# Side-chain swaps in a minibinder against a Sphingomonas DUF892 family protein

The target is a DUF892 family protein from an unclassified Sphingomonas.

Target sequence: MTDDRDVPGDAHPTDKVVPFCRRRHAMGALDLAQLLAGHAELRMLCDRLERCADALPTMPSYAENRAIRTRLSQSIDRDAHGRDPLLDAMFGREPQQPLTTALLAHIRARHAVDAANAQDLIDALDPSPDEQDRFPPEMLGYMLRGVFDGCRRSMDFTELAILTLCDRRLNEQARGLLIASLERNVPA

Starting binder: MTSKEKVKALLQYLKSKGDEEAVSIIMFLFDKGMTFDEIYDYINENGFEKVEAEYKAWLKERA

Computed backbone of the complex, before any changes:
């Protein structure tokens, strides 16, 4: 009579994993959705800037000029209070990965350049009567393209970096959202 | 190539490298001042073997 009890009774000595159940550490679906919603808004603005640049030397209407300046201003304000904290949460293991720290510093440096270029564009579009200087259409076109190309590059870099570095922390739905976002912004 | 095919090919290439090198390659691609369109055209025209060779040259310049 054989009573064979080969039960694997060993507990693993280290069962601690990075807490996936915490939304901030586990790249919560809400944090990613918030980042991508912000990127979608910024990409819509970039498309608007591109149309404006393509229409030159026909200048934007007063209403379009005001809409562009307002949205650029909102974008500059939202980086410090929205996008950068979300990126910190998404890379959850930042203190334990020097590569993550370098990546985030690079992203922040790009955001600072984008914000500076966006502010310069706001100033160039300002219809203030106290400023007699008006940029020629060629200069305005250069400034418009600098902003939308810069912002698009920064967003694509960030999304690609998340897909690459955080892949193991992304479920299939999150990966699908990032891929779809990147696909919409790759030219045919 | 469709946009989906372009993104997928780049991700497969990057996943083949491990995390540190993949991020370094991404930094190379964007640090050279190429627009996003230029990056995909560059890859489509040259293939990943040339991308890797130019990346390694870029690393050497940073040393």
């Amino acid at each position: 009579m054989t009573d064979d009890r080969d039960v694997p009774g060993d507990a693993h000595p280290t069962d601690k994993v990075v807490p996936f159940c915490r939304r901030r550490h586990a790249m919560g679906a809400l944090d990613l959705a918030q980042l991508l919603a912000g990127h979608a808004e910024l990409r819509m603005l970039c498309d608007r800037l591109e149309r404006c640049a393509d229409a030159l030397p026909t200048m934007p209407s007063y209403a379009e000029n005001r809409a562009i300046r307002t949205r650029l201003s909102q974008s500059i304000d939202r980086d410090a209070h929205g996008r950068d904290p979300l990126l910190d949460a998404m890379f959850g293991r930042e203190p334990q990965q020097p590569l993550t720290t370098a990546l985030l510093a690079h992203i922040r440096a790009r955001h600072a350049v984008d914000a500076a270029n966006a502010q310069d564009l706001i100033d160039a579009l300002d219809p203030s009567p106290d400023e007699q200087d008006r940029f020629p259409p060629e200069m305005l076109g250069y400034m418009l393209r600098g902003v939308f190309d810069g912002c698009r590059r920064s967003m694509d870099f960030t999304e690609l970096a998340i897909l690459t570095l955080c892949d193991r922390r992304l479920n299939e739905q999150a990966r699908g959202l990032l891929i779809a976002s990147l696909e919409r912004n790759v030219p045919a | 190539m469709t946009s989906k095919e372009k993104v997928k090919a780049l991700l497969q290439y990057l996943k083949s490298k491990g995390d540190e090198e993949a991020v370094s390659i991404i930094m190379f691609l964007f640090d050279k001042g190429m627009t996003f369109d230029e990056i995909y055209d560059y890859i489509n025209e040259n293939g990943f073997e040339k991308v890797e060779a130019e990346y390694k040259a870029w690393l050497k310049e940073r040393a």

Every structure and outcome here is computed: a prediction judges each swap, and nothing is measured at the bench.

## Step 1: L to N at position 14

In the binder's first helix, L14 rests against the target's L160. Swapping it for N has a negative predicted effect, and the starting design remains the reference, the best design so far. The variant has no reliable placement on the target. A polar amide is probably a poor substitute for leucine against a hydrophobic neighbor.

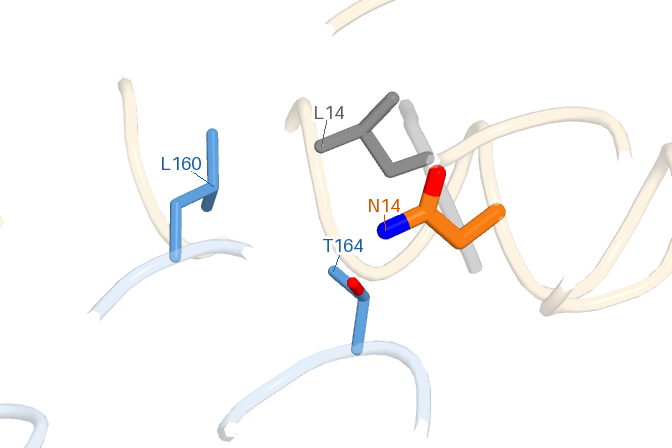
L to N at binder position 14 near target L160 and T164, with the old side chain gray, the new one orange and target residues blue. The close-ups each come from a single predicted structure, whose polar contacts are dashed; the text counts only contacts that most of the models share.

## Step 2: S to R at position 3

Near the start of the first helix, S3 touches the target's E183 and V186 and hydrogen-bonds to the V186 backbone. With R here, predicted binding is essentially unchanged, so the reference stays. R3 keeps only the E183 contact, forming no salt bridge, while binder V23 picks up target L103. The serine's hydrogen bond appears dispensable.

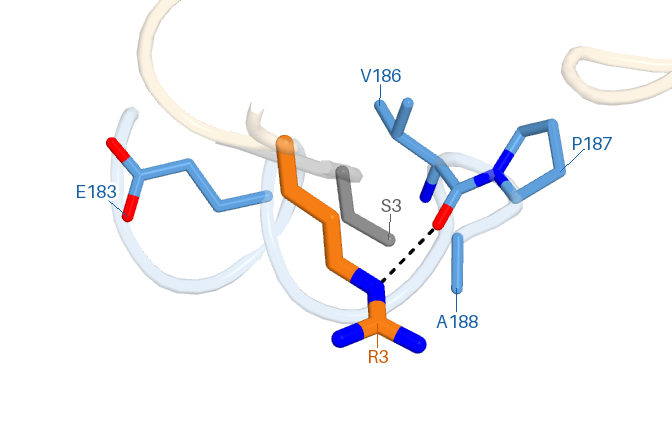
S to R at binder position 3, with target E183, V186, P187 and A188.

## Step 3: L to W at position 10

L10 lies one helical turn from L14 and also meets target L160. The W variant ranks lower and is set aside. Its position on the target is uncertain, so any explanation is tentative. Tryptophan is hydrophobic too, but its broad, rigid ring may not fit where leucine does.

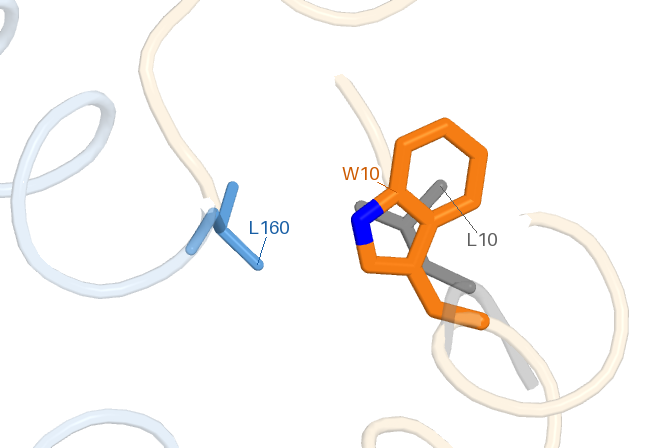
L to W at binder position 10, with target L160.

## Step 4: E to Y at position 20

At the start of the binder's second helix, E20 leans on target L99. Predicted binding is reduced with Y, and E is kept. An aromatic ring might seem a natural partner for leucine, yet no dependable bound arrangement emerges, leaving no contacts to explain the loss.

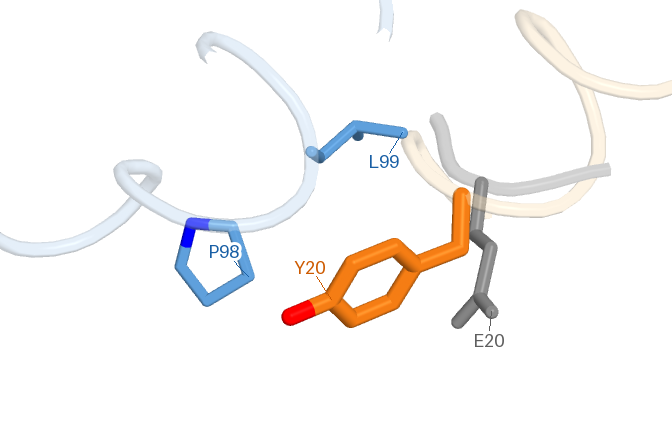
E to Y at binder position 20, with target P98 and L99.

## Step 5: K to E at position 8

K8, in the first helix, has no lasting contact with the target. Reversing its charge has a positive predicted effect, and this variant becomes the reference.

E8 has no lasting contact either, but the second helix adjusts. Binder V23, I26 and L29 gain target L103, A161 and F157 respectively, while I26 loses L160, M27 loses F157 and F30 loses D156. These shifts do not clearly explain the gain. Longer-range electrostatics may contribute, since E removes a positive charge from a lysine-rich helix.

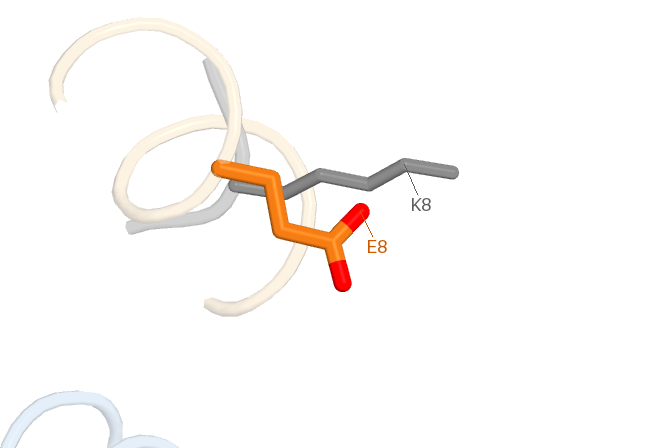
K to E at binder position 8, with no target residue near enough to draw.

## Step 6: K to Q at position 15

Toward the end of the first helix, K15 forms a salt bridge with target D167 but also sits near the like charge of target R175. The Q variant ranks higher, so Q15 is carried forward alongside E8.

Q15 hydrogen-bonds to D167 and to the backbone of target T164. The neutral amide probably helps by keeping a polar link without being repelled by R175. The second helix also regains the contacts it lost in step 5, while giving up others with target H106, F157 and A161.

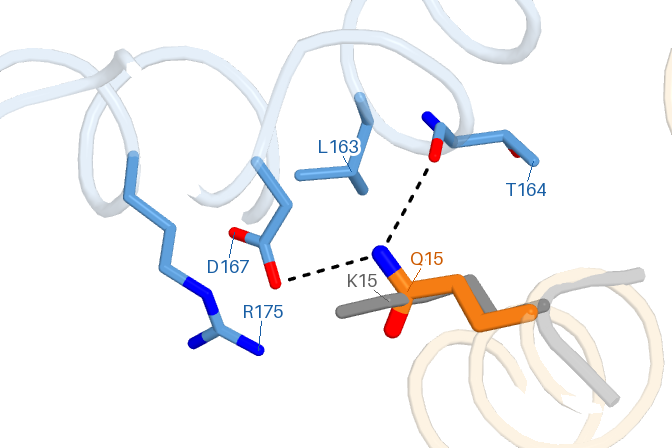
K to Q at binder position 15, with target L163, T164, D167 and R175.

## Step 7: M to A at position 27

From the middle of the second helix, M27 reaches target L103, H106 and F157. Shortening it to A sharply reduces predicted binding, and M stays. A27 touches only H106. New contacts elsewhere, from binder D19 to target L99 and binder D37 to the target's V186 backbone, do not compensate. Methionine's long, flexible chain likely fills space that a methyl group leaves empty.

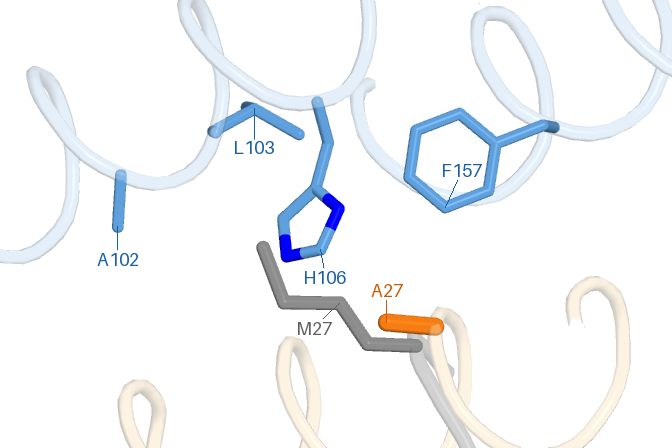
M to A at binder position 27, with target A102, L103, H106 and F157.

## Step 8: F to A at position 36

F36, in the binder's third helix, lies against target D156, L182, N185 and V186. The predicted effect of A is positive, and A36 joins the reference. Only the D156 contact survives, so added packing cannot explain the result. The ring may have been crowding a partly polar patch. A residue that touches many neighbors is not necessarily helping.

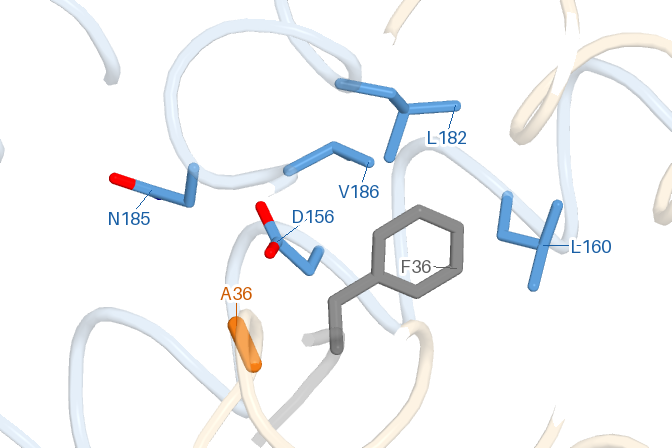
F to A at binder position 36, with target D156, L160, L182, N185 and V186.

## Step 9: M to A at position 27

In the reference that now carries A36, binder M27 contacts target H106 and F157. The A variant ranks far lower and is dropped. A27 hardly reaches either residue. The same result in both backgrounds supports the idea that this spot needs a side chain long enough to meet F157.

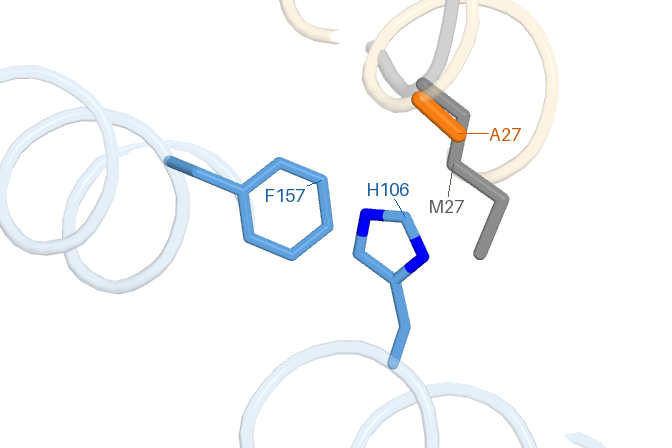
M to A at binder position 27, with target H106 and F157.

## Step 10: L to I at position 11

L11, in the first helix, sits against target L163 and T164. Predicted binding is reduced with I, so L remains. I11 keeps L163 and trades T164 for L160. Binder K4, Q15 and M34 also gain contacts, with target I179, T164 and R153 respectively, so the contacts offer no clear reason for the decline. Isoleucine branches closer to the backbone, which may suit this helix or its packing less well.

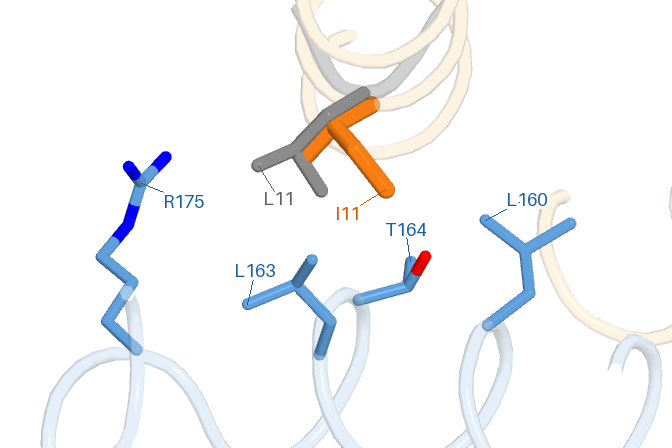
L to I at binder position 11, with target L160, L163, T164 and R175.

## Step 11: F to Q at position 30

Late in the second helix, F30 nestles against target R153, D156 and F157. Replacing it with Q has a strongly negative predicted effect, and the reference holds. The variant cannot be placed with confidence. Although two of those neighbors are charged, the site probably favors a flat, nonpolar ring that can lie against F157 and the carbon portions of their side chains.

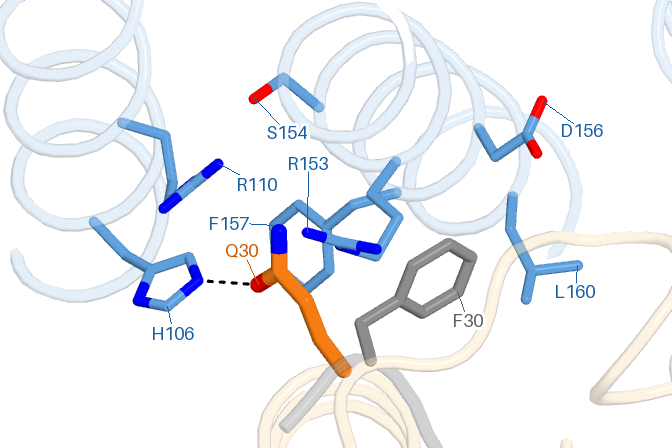
F to Q at binder position 30, with target H106, R110, R153, S154, D156, F157 and L160.

## Step 12: S to D at position 3

Binder S3 still touches target E183 and V186, with its hydrogen bond to the V186 backbone. The D variant ranks about level with the reference and is not adopted. D3 retains only E183. Binder K6 and Y40 let go of the target's tail around V186, while A36 and Y40 gain hydrogen bonds with target D156 and L182. Since either charge is tolerated, position 3 seems to matter little.

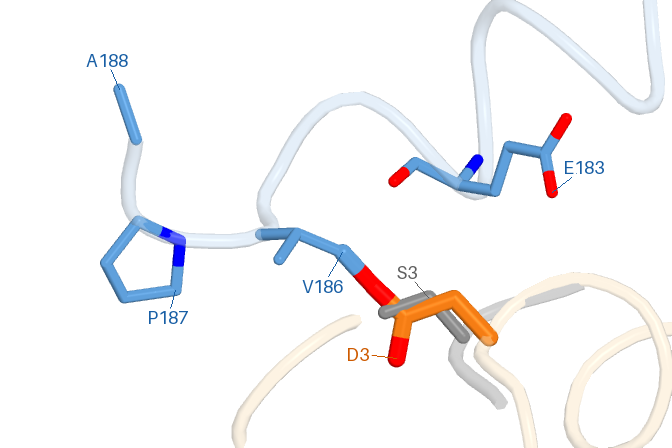
S to D at binder position 3, with target E183, V186, P187 and A188.

## Step 13: L to K at position 14

Binder L14 now contacts target T164 as well as L160. With K, predicted binding falls steeply, and L is retained. As with N, no trustworthy bound structure results. Both a short neutral amide and a long charged chain do worse, which suggests that this position needs a nonpolar group.

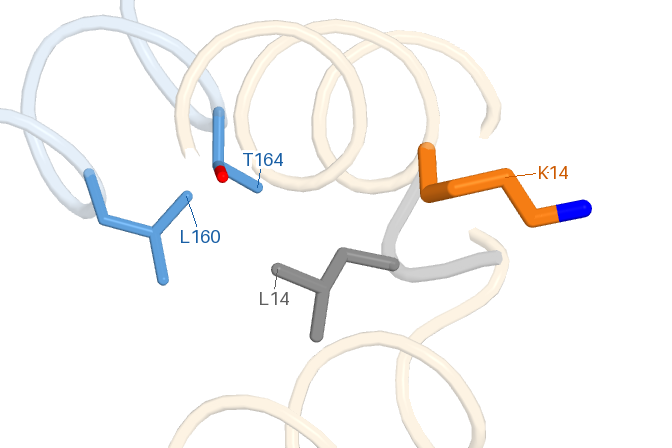
L to K at binder position 14, with the variant overlaid on the earlier design's pose beside target L160 and T164.

## Step 14: E to Y at position 20

Binder E20 still rests on target L99, now in a design carrying E8, Q15 and A36. The predicted effect of Y is strongly negative, so E stays. Y20 keeps the L99 contact, but in the first helix K6 loses target V186 and P187, and V7 loses target E183. The bulky ring may tilt the binder, though the local contact does not show why Y fares poorly in both backgrounds.

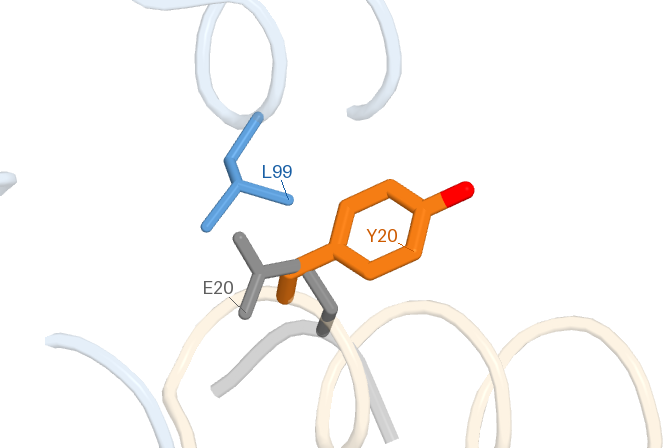
E to Y at binder position 20, with target L99.

## Step 15: D to P at position 37

D37, early in the third helix, touches P187 in the target's tail. Predicted binding is improved with P, and this variant takes over as the reference.

The binder shifts on the target, and P37 now meets E183. Binder K4 gains target I179, and E20 and V23 gain target A102, while S3 and K6 release V186. Proline is often accommodated in a helix's first turn, and it removes a negative charge that would sit poorly beside E183. The gain may reflect the whole new seating more than any one contact.

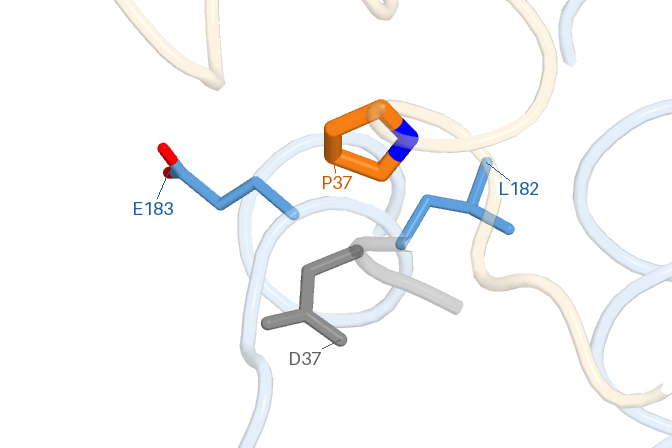
D to P at binder position 37, with the old binder overlaid on the new pose beside target L182 and E183.

## Step 16: Q to N at position 15

Binder Q15 hydrogen-bonds to target D167 and the T164 backbone. The N variant ranks far lower, leaving Q in place. N15 only grazes those residues, and the binder shifts again: E20 and V23 lose target A102, and V23 moves from target L103 toward L99 and L165. Asparagine has the same amide on a chain one carbon shorter, so reach is the likely problem.

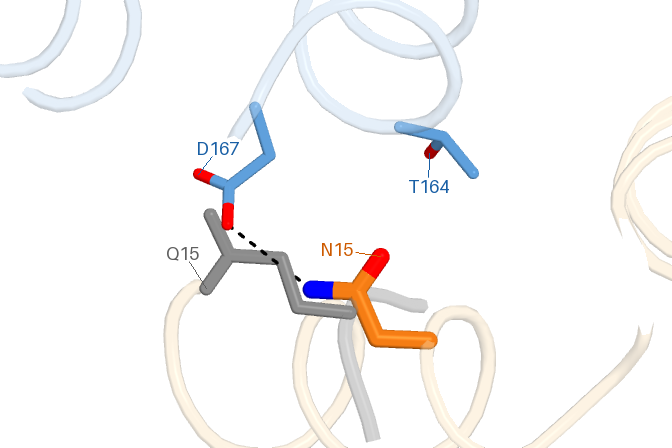
Q to N at binder position 15, with the old binder overlaid on the new pose beside target T164 and D167.

## The final design

The best design comes from step 15 and carries K to E at position 8, K to Q at position 15, F to A at position 36 and D to P at position 37. It ranks far higher than the start, with a confidently predicted interface.

Final binder: MTSKEKVEALLQYLQSKGDEEAVSIIMFLFDKGMTAPEIYDYINENGFEKVEAEYKAWLKERA

In this structure, binder E8 forms a salt bridge with target R175, a contact absent when that swap was made. In the second helix, S24 hydrogen-bonds to target H106, and D31 forms a salt bridge with target R110.

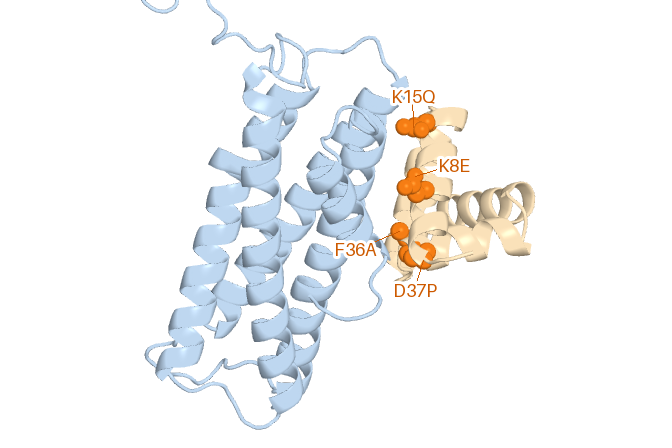
The whole final complex, with the target pale blue, the binder pale orange and side chains that differ from the start as orange spheres.

## What this target wants from a binder

The predictions favor a hydrophobic center supplied by the first two helices. Leucines at binder positions 10, 11 and 14 cover target L160 and L163, while a long nonpolar chain at 27 and an aromatic ring at 30 meet target F157. Binder V7 and V23 extend this surface, though neither was varied.

At the edges, the predictions favor E at binder position 8 and a neutral amide at 15 long enough to reach target T164 and D167, both preferred to lysine on the side facing target R175. They also favor a small residue at 36 and proline at 37, near target L182 and E183. Position 3 tolerates S, R or D.

The swaps to avoid, by these predictions, are polar or charged residues at 14, W at 10, I at 11, Y at 20, Q at 30, and shortening the side chain at 15 or 27.